# Fitting a helical minibinder to a DUF4242 protein

The target is a bacterial DUF4242 domain-containing protein, or possibly one domain of it.

Target sequence: MPKYIIERDIPGAGKLTPTELQGIAQKSCCILHEMGPSIQWLHSYVTGDKVYCIYIADSEQAIRDHAEKGGFPANRIEQITSIIDPTTGD

Starting minibinder, 89 residues: ESFEEVLENILNRLEEEPDEEYMERYIILIMAIEGLLENDDEVSDEKADAIFRILRRYKRLFRRNRGMSRAEKRRVMMEMLREALEVLA

Predicted structure:
């Protein structure tokens, strides 16, 4: 299944407490469970005013549907075509 | 940290933070509270159901009133938290 990166504009995201992030993750998992195996959350990076989420999904539409159900933004959605790291140069 | 303490801490932060900075995350905070409550094992089912009804009502209010000022959104968010805390009292 394709892998996607989602950029979400959430002003003040870097000030969310660990407990608030836990609740967000728990709610996201609940929504994903209801949607079934066509969409899977891998992890997210939380910065000062943005959240970058890494998903596996059958389609970009599944990612938009999840965002709509949760009420959170999906400002930019891009398919990830490759992943590289230091071992790629071996 | 209990669910009640989490709500009290959010309410206290809203009272002390500038409206501009905090209230742009109101939907995300409601989502956080929903997730925490769904996974809490100390709040009775009856109280949890009452709080979920409060959260759903305010979430709908925010979505239908996207033109509210940041000060209005902050005041409404604080009202929601106070209602939920009254259920827990």
């Amino acid at each position: 299944m394709p892998k996607y990166i989602i950029e979400r504009d959430i002003p003040g995201a870097g000030k969310l407490t660990p407990t608030e992030l836990q609740g967000i993750a728990q709610k996201s998992c609940c929504i994903l469970h209801e949607m079934g195996p066509s969409i899977q959350w891998l992890h997210s990076y939380v910065t000062g005013d943005k959240v970058y989420c890494i998903y596996i999904a059958d389609s970009e539409q599944a990612i938009r549907d999840h965002a709509e159900k949760g009420g959170f933004p999906a400002n930019r959605i891009e398919q990830i075509t490759s992943i590289i790291d230091p071992t790629t140069g071996d | 940290e209990s669910f009640e303490e989490v709500l009290e801490n959010i309410l206290n932060r809203l009272e002390e933070e500038p409206d501009e900075e905090y209230m742009e995350r109101y939907i995300i905070l409601i989502m956080a509270i929903e997730g925490l409550l769904e996974n809490d094992d100390e709040v009775s089912d009856e109280k949890a159901d009452a709080i979920f009804r409060i959260l759903r009502r305010y979430k709908r209010l925010f979505r239908r009133n996207r033109g509210m000022s940041r000060a209005e959104k902050r005041r409404v968010m604080m009202e929601m938290l106070r209602e939920a805390l009254e259920v827990l009292a």

The site on the target combines a helical face from Thr19 to Cys30, a loop at Ile10, Pro11 and Gly12, and another loop around Phe72. The binder meets it mainly through helix 2. The structures are computed, and every verdict on binding is a prediction drawn from a modelled interface, with nothing measured. Each mutant is built from, and compared with, the best design so far, called the incumbent.

## Helix 2 and the target's helical face

The E24A/M31A mutant's predicted grip on the target is tighter than the starting design's. Binder Ala24 rests on target Pro11, as glutamate did. Binder Met31 lay against target Ile24, Lys27, Ser28 and Phe72, whereas alanine only grazes that region, and binder Glu38 loses its salt bridge to target Lys27. These contacts do not explain the gain, though small, helix-favoring alanines may let helix 2 seat more comfortably. Both replacements carry forward.

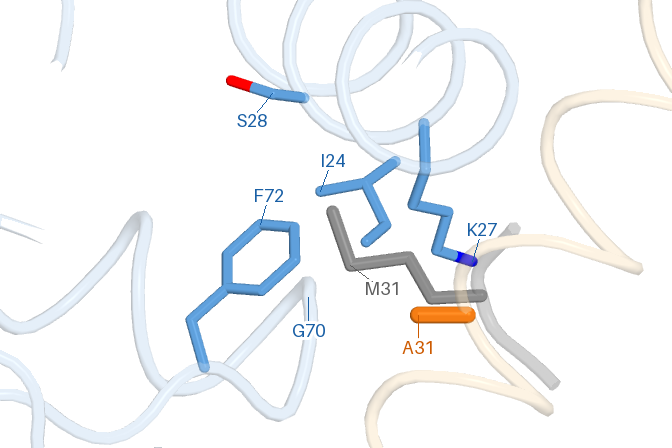
M31A beside target Ile24, Lys27, Ser28, Gly70 and Phe72, with the old side chain gray, the new one orange and target residues blue. Here and below, any dashes link polar atoms that lie close in one sampled model; only those that persist from model to model count as bonds in the text.

E34F/N39R is expected to bind far less tightly than the incumbent. Binder Phe34 still leans on target Lys27 but cannot form glutamate's salt bridge, while Arg39 meets target Gln26 as asparagine did. The lost charge pair is a plausible cause, although the two replacements are not separated.

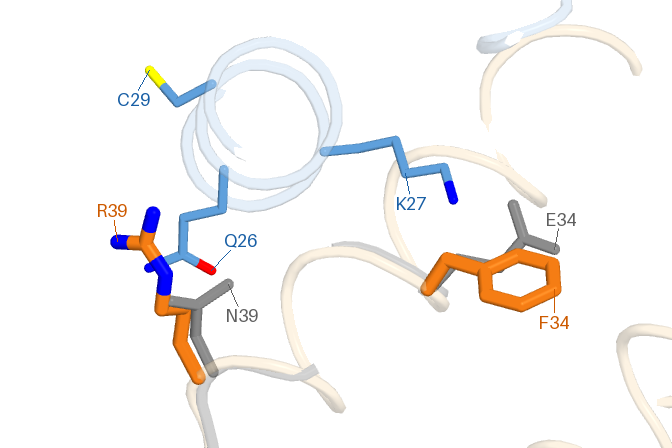
E34F and N39R with target Gln26, Lys27 and Cys29.

## Helix 2 at the target's Pro11 loop

R25S/G35Y versus the incumbent: the mutant is predicted to bind far more weakly. In the incumbent, Arg25 lies against target Gly12 and Leu16, and Gly35 skims target Gly23, Gln26 and Lys27. The mutant has no reliable placement, so its contacts cannot be read. A tyrosine ring may simply not fit where glycine faces the target helix.

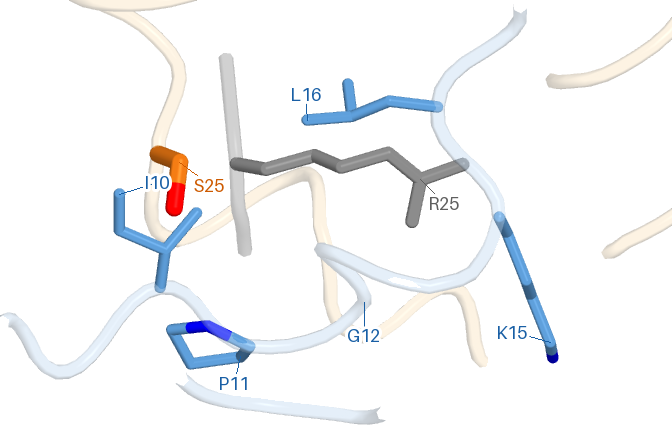
R25S with target Ile10, Pro11, Gly12, Lys15 and Leu16.

The R25L/R66K mutant's modelled grip is about the same as before, so the incumbent stays. Binder Leu25 keeps contact with target Leu16 but gives up Gly12, and binder Ala24 leaves target Pro11. Binder position 66, in a loop, has no lasting contact with either side chain. Arginine's charge at 25 appears dispensable in this design.

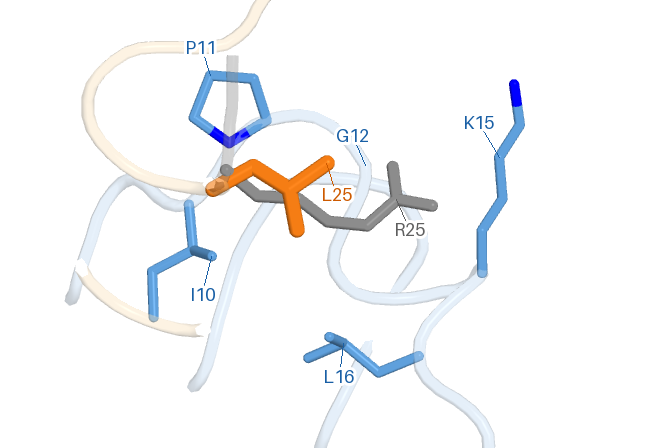
R25L near target Ile10, Pro11, Gly12, Lys15 and Leu16.

By prediction, E1A/R25E may well bind as tightly as the incumbent, which it does not displace. Alanine at the binder's N-terminus drops the hydrogen bond to target Thr19. Binder Glu25 trades arginine's packing for a backbone-to-backbone hydrogen bond with target Pro11, while binder Ala24 shifts from that proline to target Leu16. Even charge reversal seems tolerated at 25, though gains and losses could be cancelling.

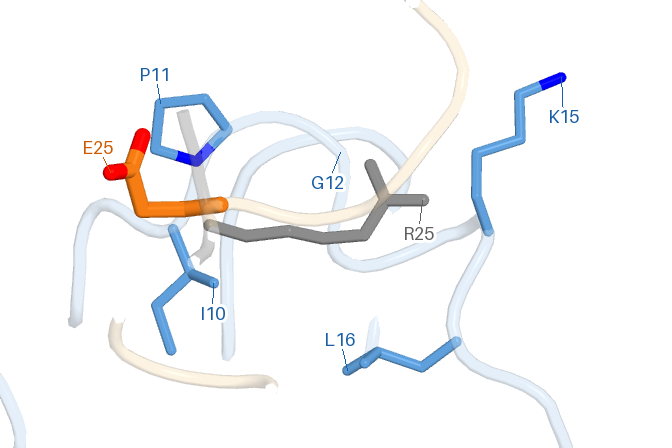
R25E alongside target Ile10, Pro11, Gly12, Lys15 and Leu16.

## Helix 1 and the target's hydrophobic patch

I10M/E46S against the incumbent: the mutant is computed to bind tighter. In binder helix 1, Met10 only brushes target Glu20, as isoleucine did, and position 46 in helix 3 has no stable contact before or after. Elsewhere, binder Glu21 settles onto target Pro11 and Gly12 while nearing the like-charged Asp49. Binder Val6 and Ala32 leave target Thr19 and Ile24, respectively. The benefit looks indirect, perhaps a small shift in seating, and neither replacement can claim it alone. This mutant becomes the incumbent.

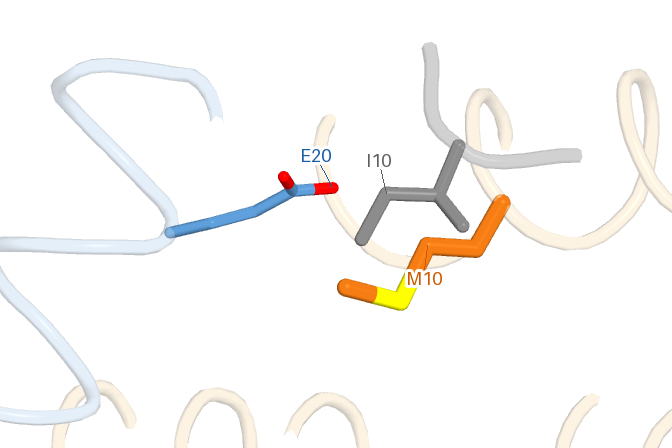
I10M next to target Glu20.

The E20Q/I28M mutant's predicted hold is looser than before. Midway along helix 2, Met28 reaches the same hydrophobic target residues as isoleucine: Ile10, Ile24 and Phe72. Binder position 20 stays out of steady contact, but binder Arg25 loses a hydrogen bond to the backbone of target Pro11. The stiffer, branched isoleucine may suit this patch better, though E20Q could also contribute.

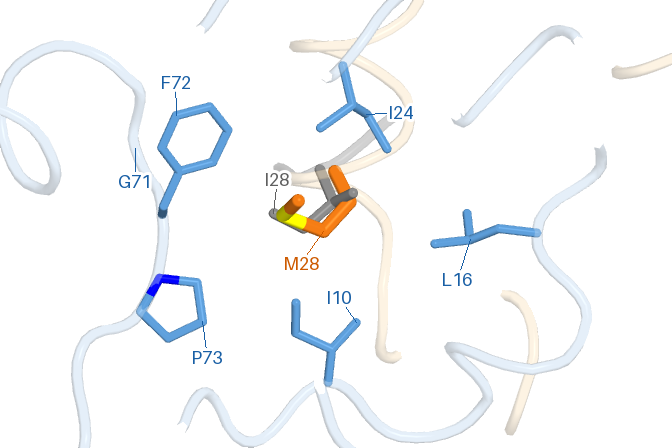
I28M among target Ile10, Leu16, Ile24, Gly71, Phe72 and Pro73.

## Around target Lys27

K59Q/E83K is expected to bind less tightly than the incumbent. Gln59 in binder helix 3 removes a positive charge near target Lys27, which ought to help, and position 83 in helix 4 makes no sustained contact either way. Binder Glu21 slips off target Pro11, but the contacts offer no clear explanation.

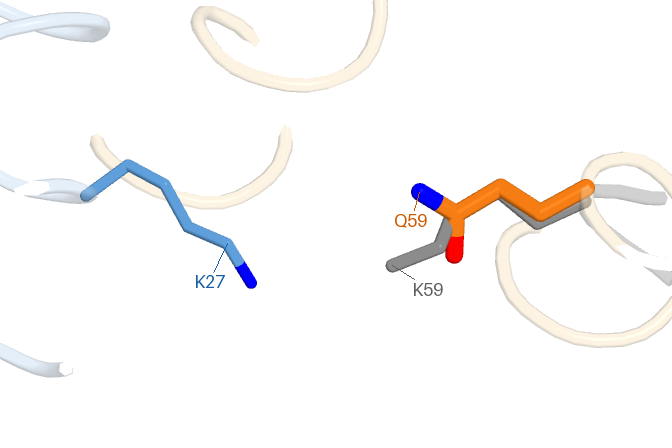
K59Q near target Lys27.

E20Q/E34M versus the incumbent: the mutant is modelled as binding more weakly. Binder Met34 touches target Lys27 without the salt bridge, and binder Arg25 loses its contacts with target Ile10 and Pro11. This again suggests a role for the charge at 34. However, E20Q, though away from the target, now appears in two mutants predicted to be weaker, so it cannot be ruled out.

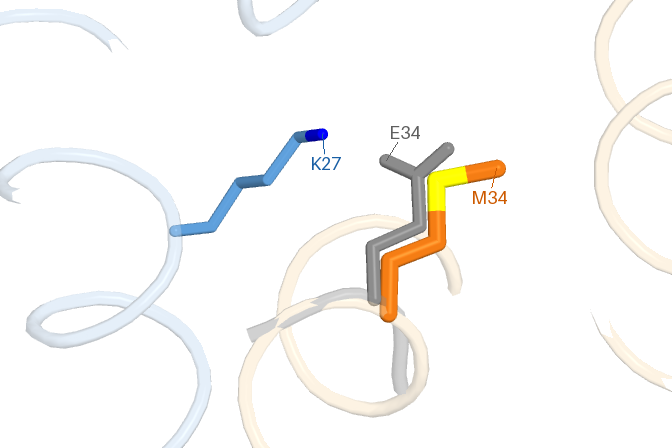
E34M beside target Lys27.

The I27L/K59Q mutant's computed grip is neither clearly tighter nor looser, and the incumbent is kept. On helix 2, Leu27 only skims target Gly71, where isoleucine sat against it, and binder Gln59 again removes the like charge near target Lys27. Unless I27L compensates, K59Q is roughly neutral, which would implicate E83K in the earlier decline.

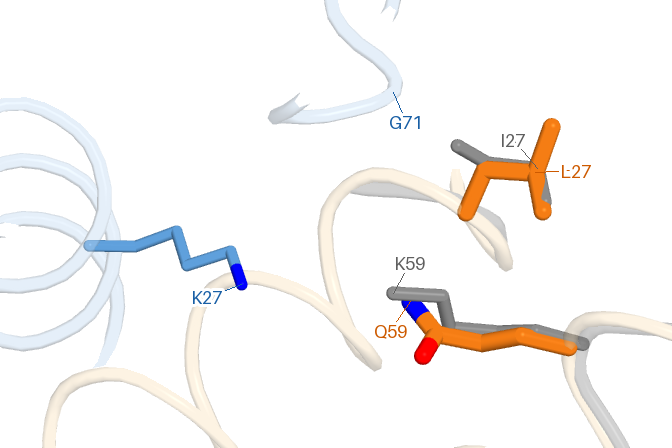
I27L and K59Q with target Lys27 and Gly71.

## Helix 2 across target Gly23 and its neighbors

A24V/G35Y is predicted to bind far less tightly than the incumbent. Binder Ala24 sat on target Pro11 and Gly35 passed close to the target helix, but the mutant cannot be placed with confidence. Both Tyr35 mutants behave this way despite different accompanying replacements, which points to crowding at 35 without isolating it.

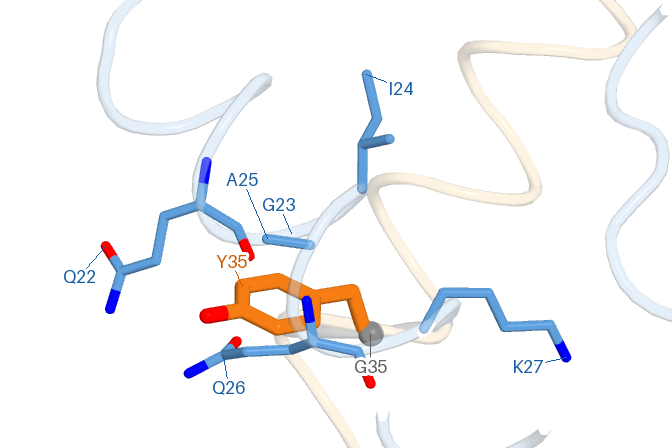
G35Y, laid onto the earlier design's pose, with target Gln22, Gly23, Ile24, Ala25, Gln26 and Lys27.

M10R/A32Y against the incumbent: predicted binding is far weaker. Again no dependable bound arrangement emerges. In the incumbent, Met10 lightly touches target Glu20, and Ala32 fits against target Glu20 and Gly23. Glycine lets a neighboring helix approach closely, so tyrosine at 32 probably forces the helices apart, though Arg10 may share responsibility.

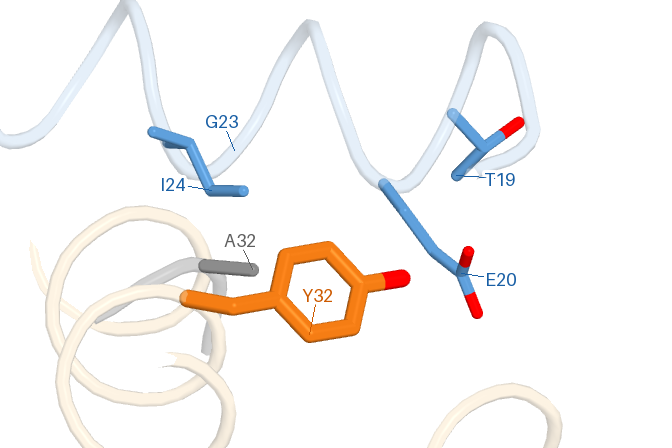
A32Y facing target Thr19, Glu20, Gly23 and Ile24.

The A24M/E34Q mutant's modelled grip is looser than before. Binder Met24 keeps alanine's contact with target Pro11, but binder Glu21 leaves that loop. Binder Gln34 still lies against target Lys27, with a hydrogen bond in place of the salt bridge. A neutral amide may be a poorer partner for lysine, and added bulk at 24 may also cost something.

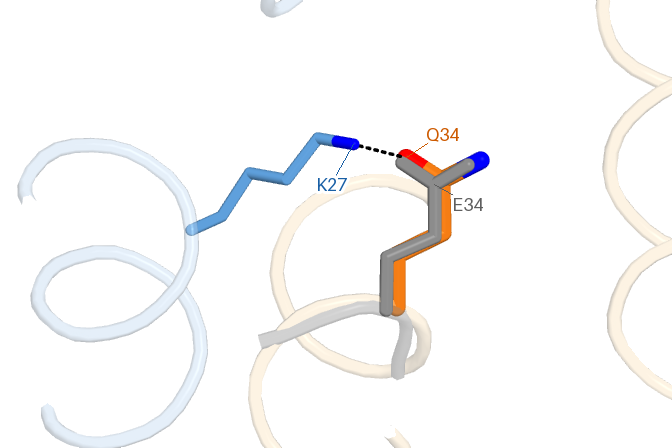
E34Q next to target Lys27.

E34D/L36K is expected to bind much less tightly than the incumbent. Binder Asp34 retains the salt bridge to target Lys27. Binder Leu36 covered target Thr19, Gln22 and Gly23; lysine still meets Thr19 and Gly23 and hydrogen-bonds to Gln22. With so much preserved, the contacts hardly explain the size of the drop. Partly burying lysine's charge could be costly, as could aspartate's shorter reach.

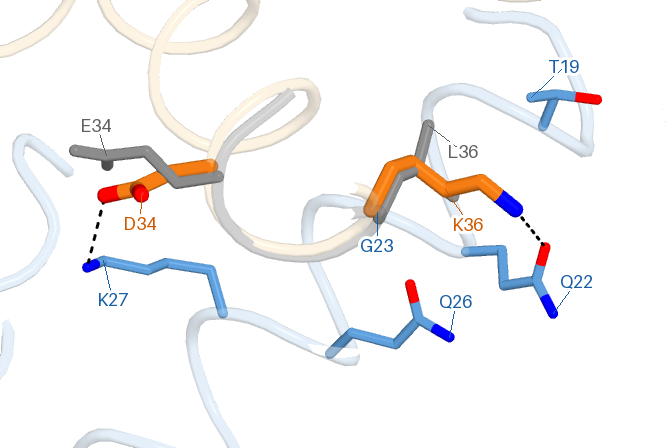
L36K and E34D with target Thr19, Gln22, Gly23, Gln26 and Lys27.

R25L/L36T versus the incumbent: the mutant is computed to bind far more weakly. The smaller binder Thr36 only grazes the helix that leucine covered. Binder Leu25 keeps target Leu16 but loses arginine's packing on target Ile10, Pro11 and Gly12, along with its hydrogen bonds to that loop's backbone. R25L was tolerated earlier, which casts suspicion on L36T, but Arg25 is more engaged in this incumbent and may now matter more.

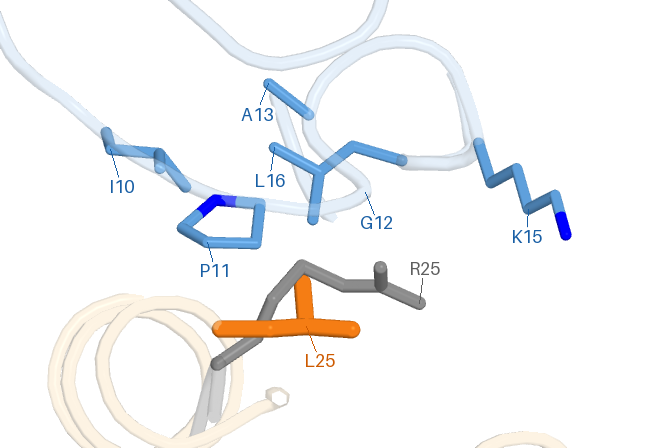
R25L with target Ile10, Pro11, Gly12, Ala13, Lys15 and Leu16.

The A32N/E38V mutant's predicted hold is far looser than before. Binder Asn32 keeps target Glu20 but loses Gly23, and Val38 gives up glutamate's contact with target Cys30. The hydrogen bond from binder Glu1 to target Thr19 also disappears. As with tyrosine, a larger residue at 32 may disturb the close fit between helices, although E38V could contribute.

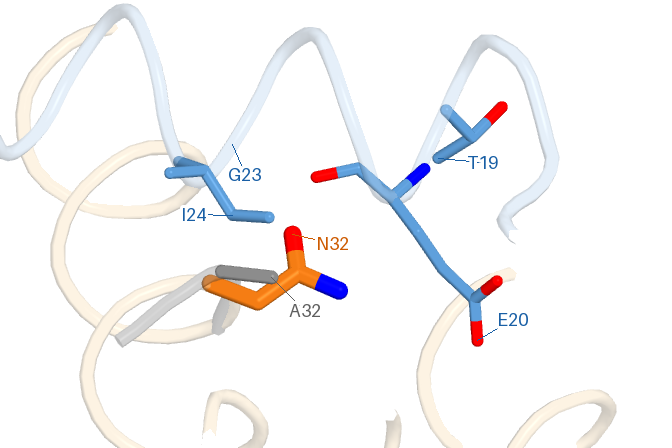
A32N facing target Thr19, Glu20, Gly23 and Ile24.

## The whole interface

The best design is I10M/E24A/M31A/E46S. It is predicted to bind far more tightly than the starting design, and its interface is modelled with confidence.

Final sequence: ESFEEVLENMLNRLEEEPDEEYMARYIILIAAIEGLLENDDEVSDSKADAIFRILRRYKRLFRRNRGMSRAEKRRVMMEMLREALEVLA

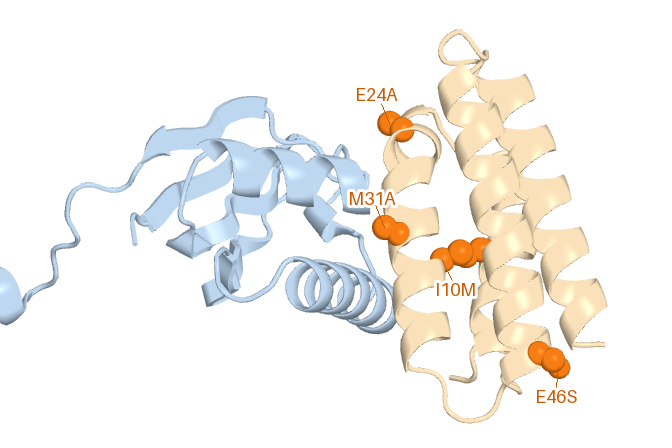
The final complex, with the target pale blue, the binder pale orange and the side chains changed by I10M/E24A/M31A/E46S as orange spheres.

The predictions favor a binder whose helix 2 lies close along the target, with small residues at Ala24, Ala31, Ala32 and Gly35. Among these, binder Ile28 supplies a branched hydrophobic side chain for target Ile10, Ile24 and Phe72. Binder Leu36 gives nonpolar cover to target Thr19, Gln22 and Gly23, and binder Glu34 offers a negative charge to target Lys27. Binder Glu21 pairs with target Lys15 and joins Arg25 at the target's Pro11 loop, although position 25 accepted leucine and glutamate in an earlier design. Binder Met10 and Ser46 are favored together, apparently for indirect reasons.

Because every replacement came with a partner, these position-by-position preferences remain inferences. The predictions argue most strongly against enlarging binder positions 32 or 35, putting a charged or small polar residue at 36, and replacing the glutamate at 34.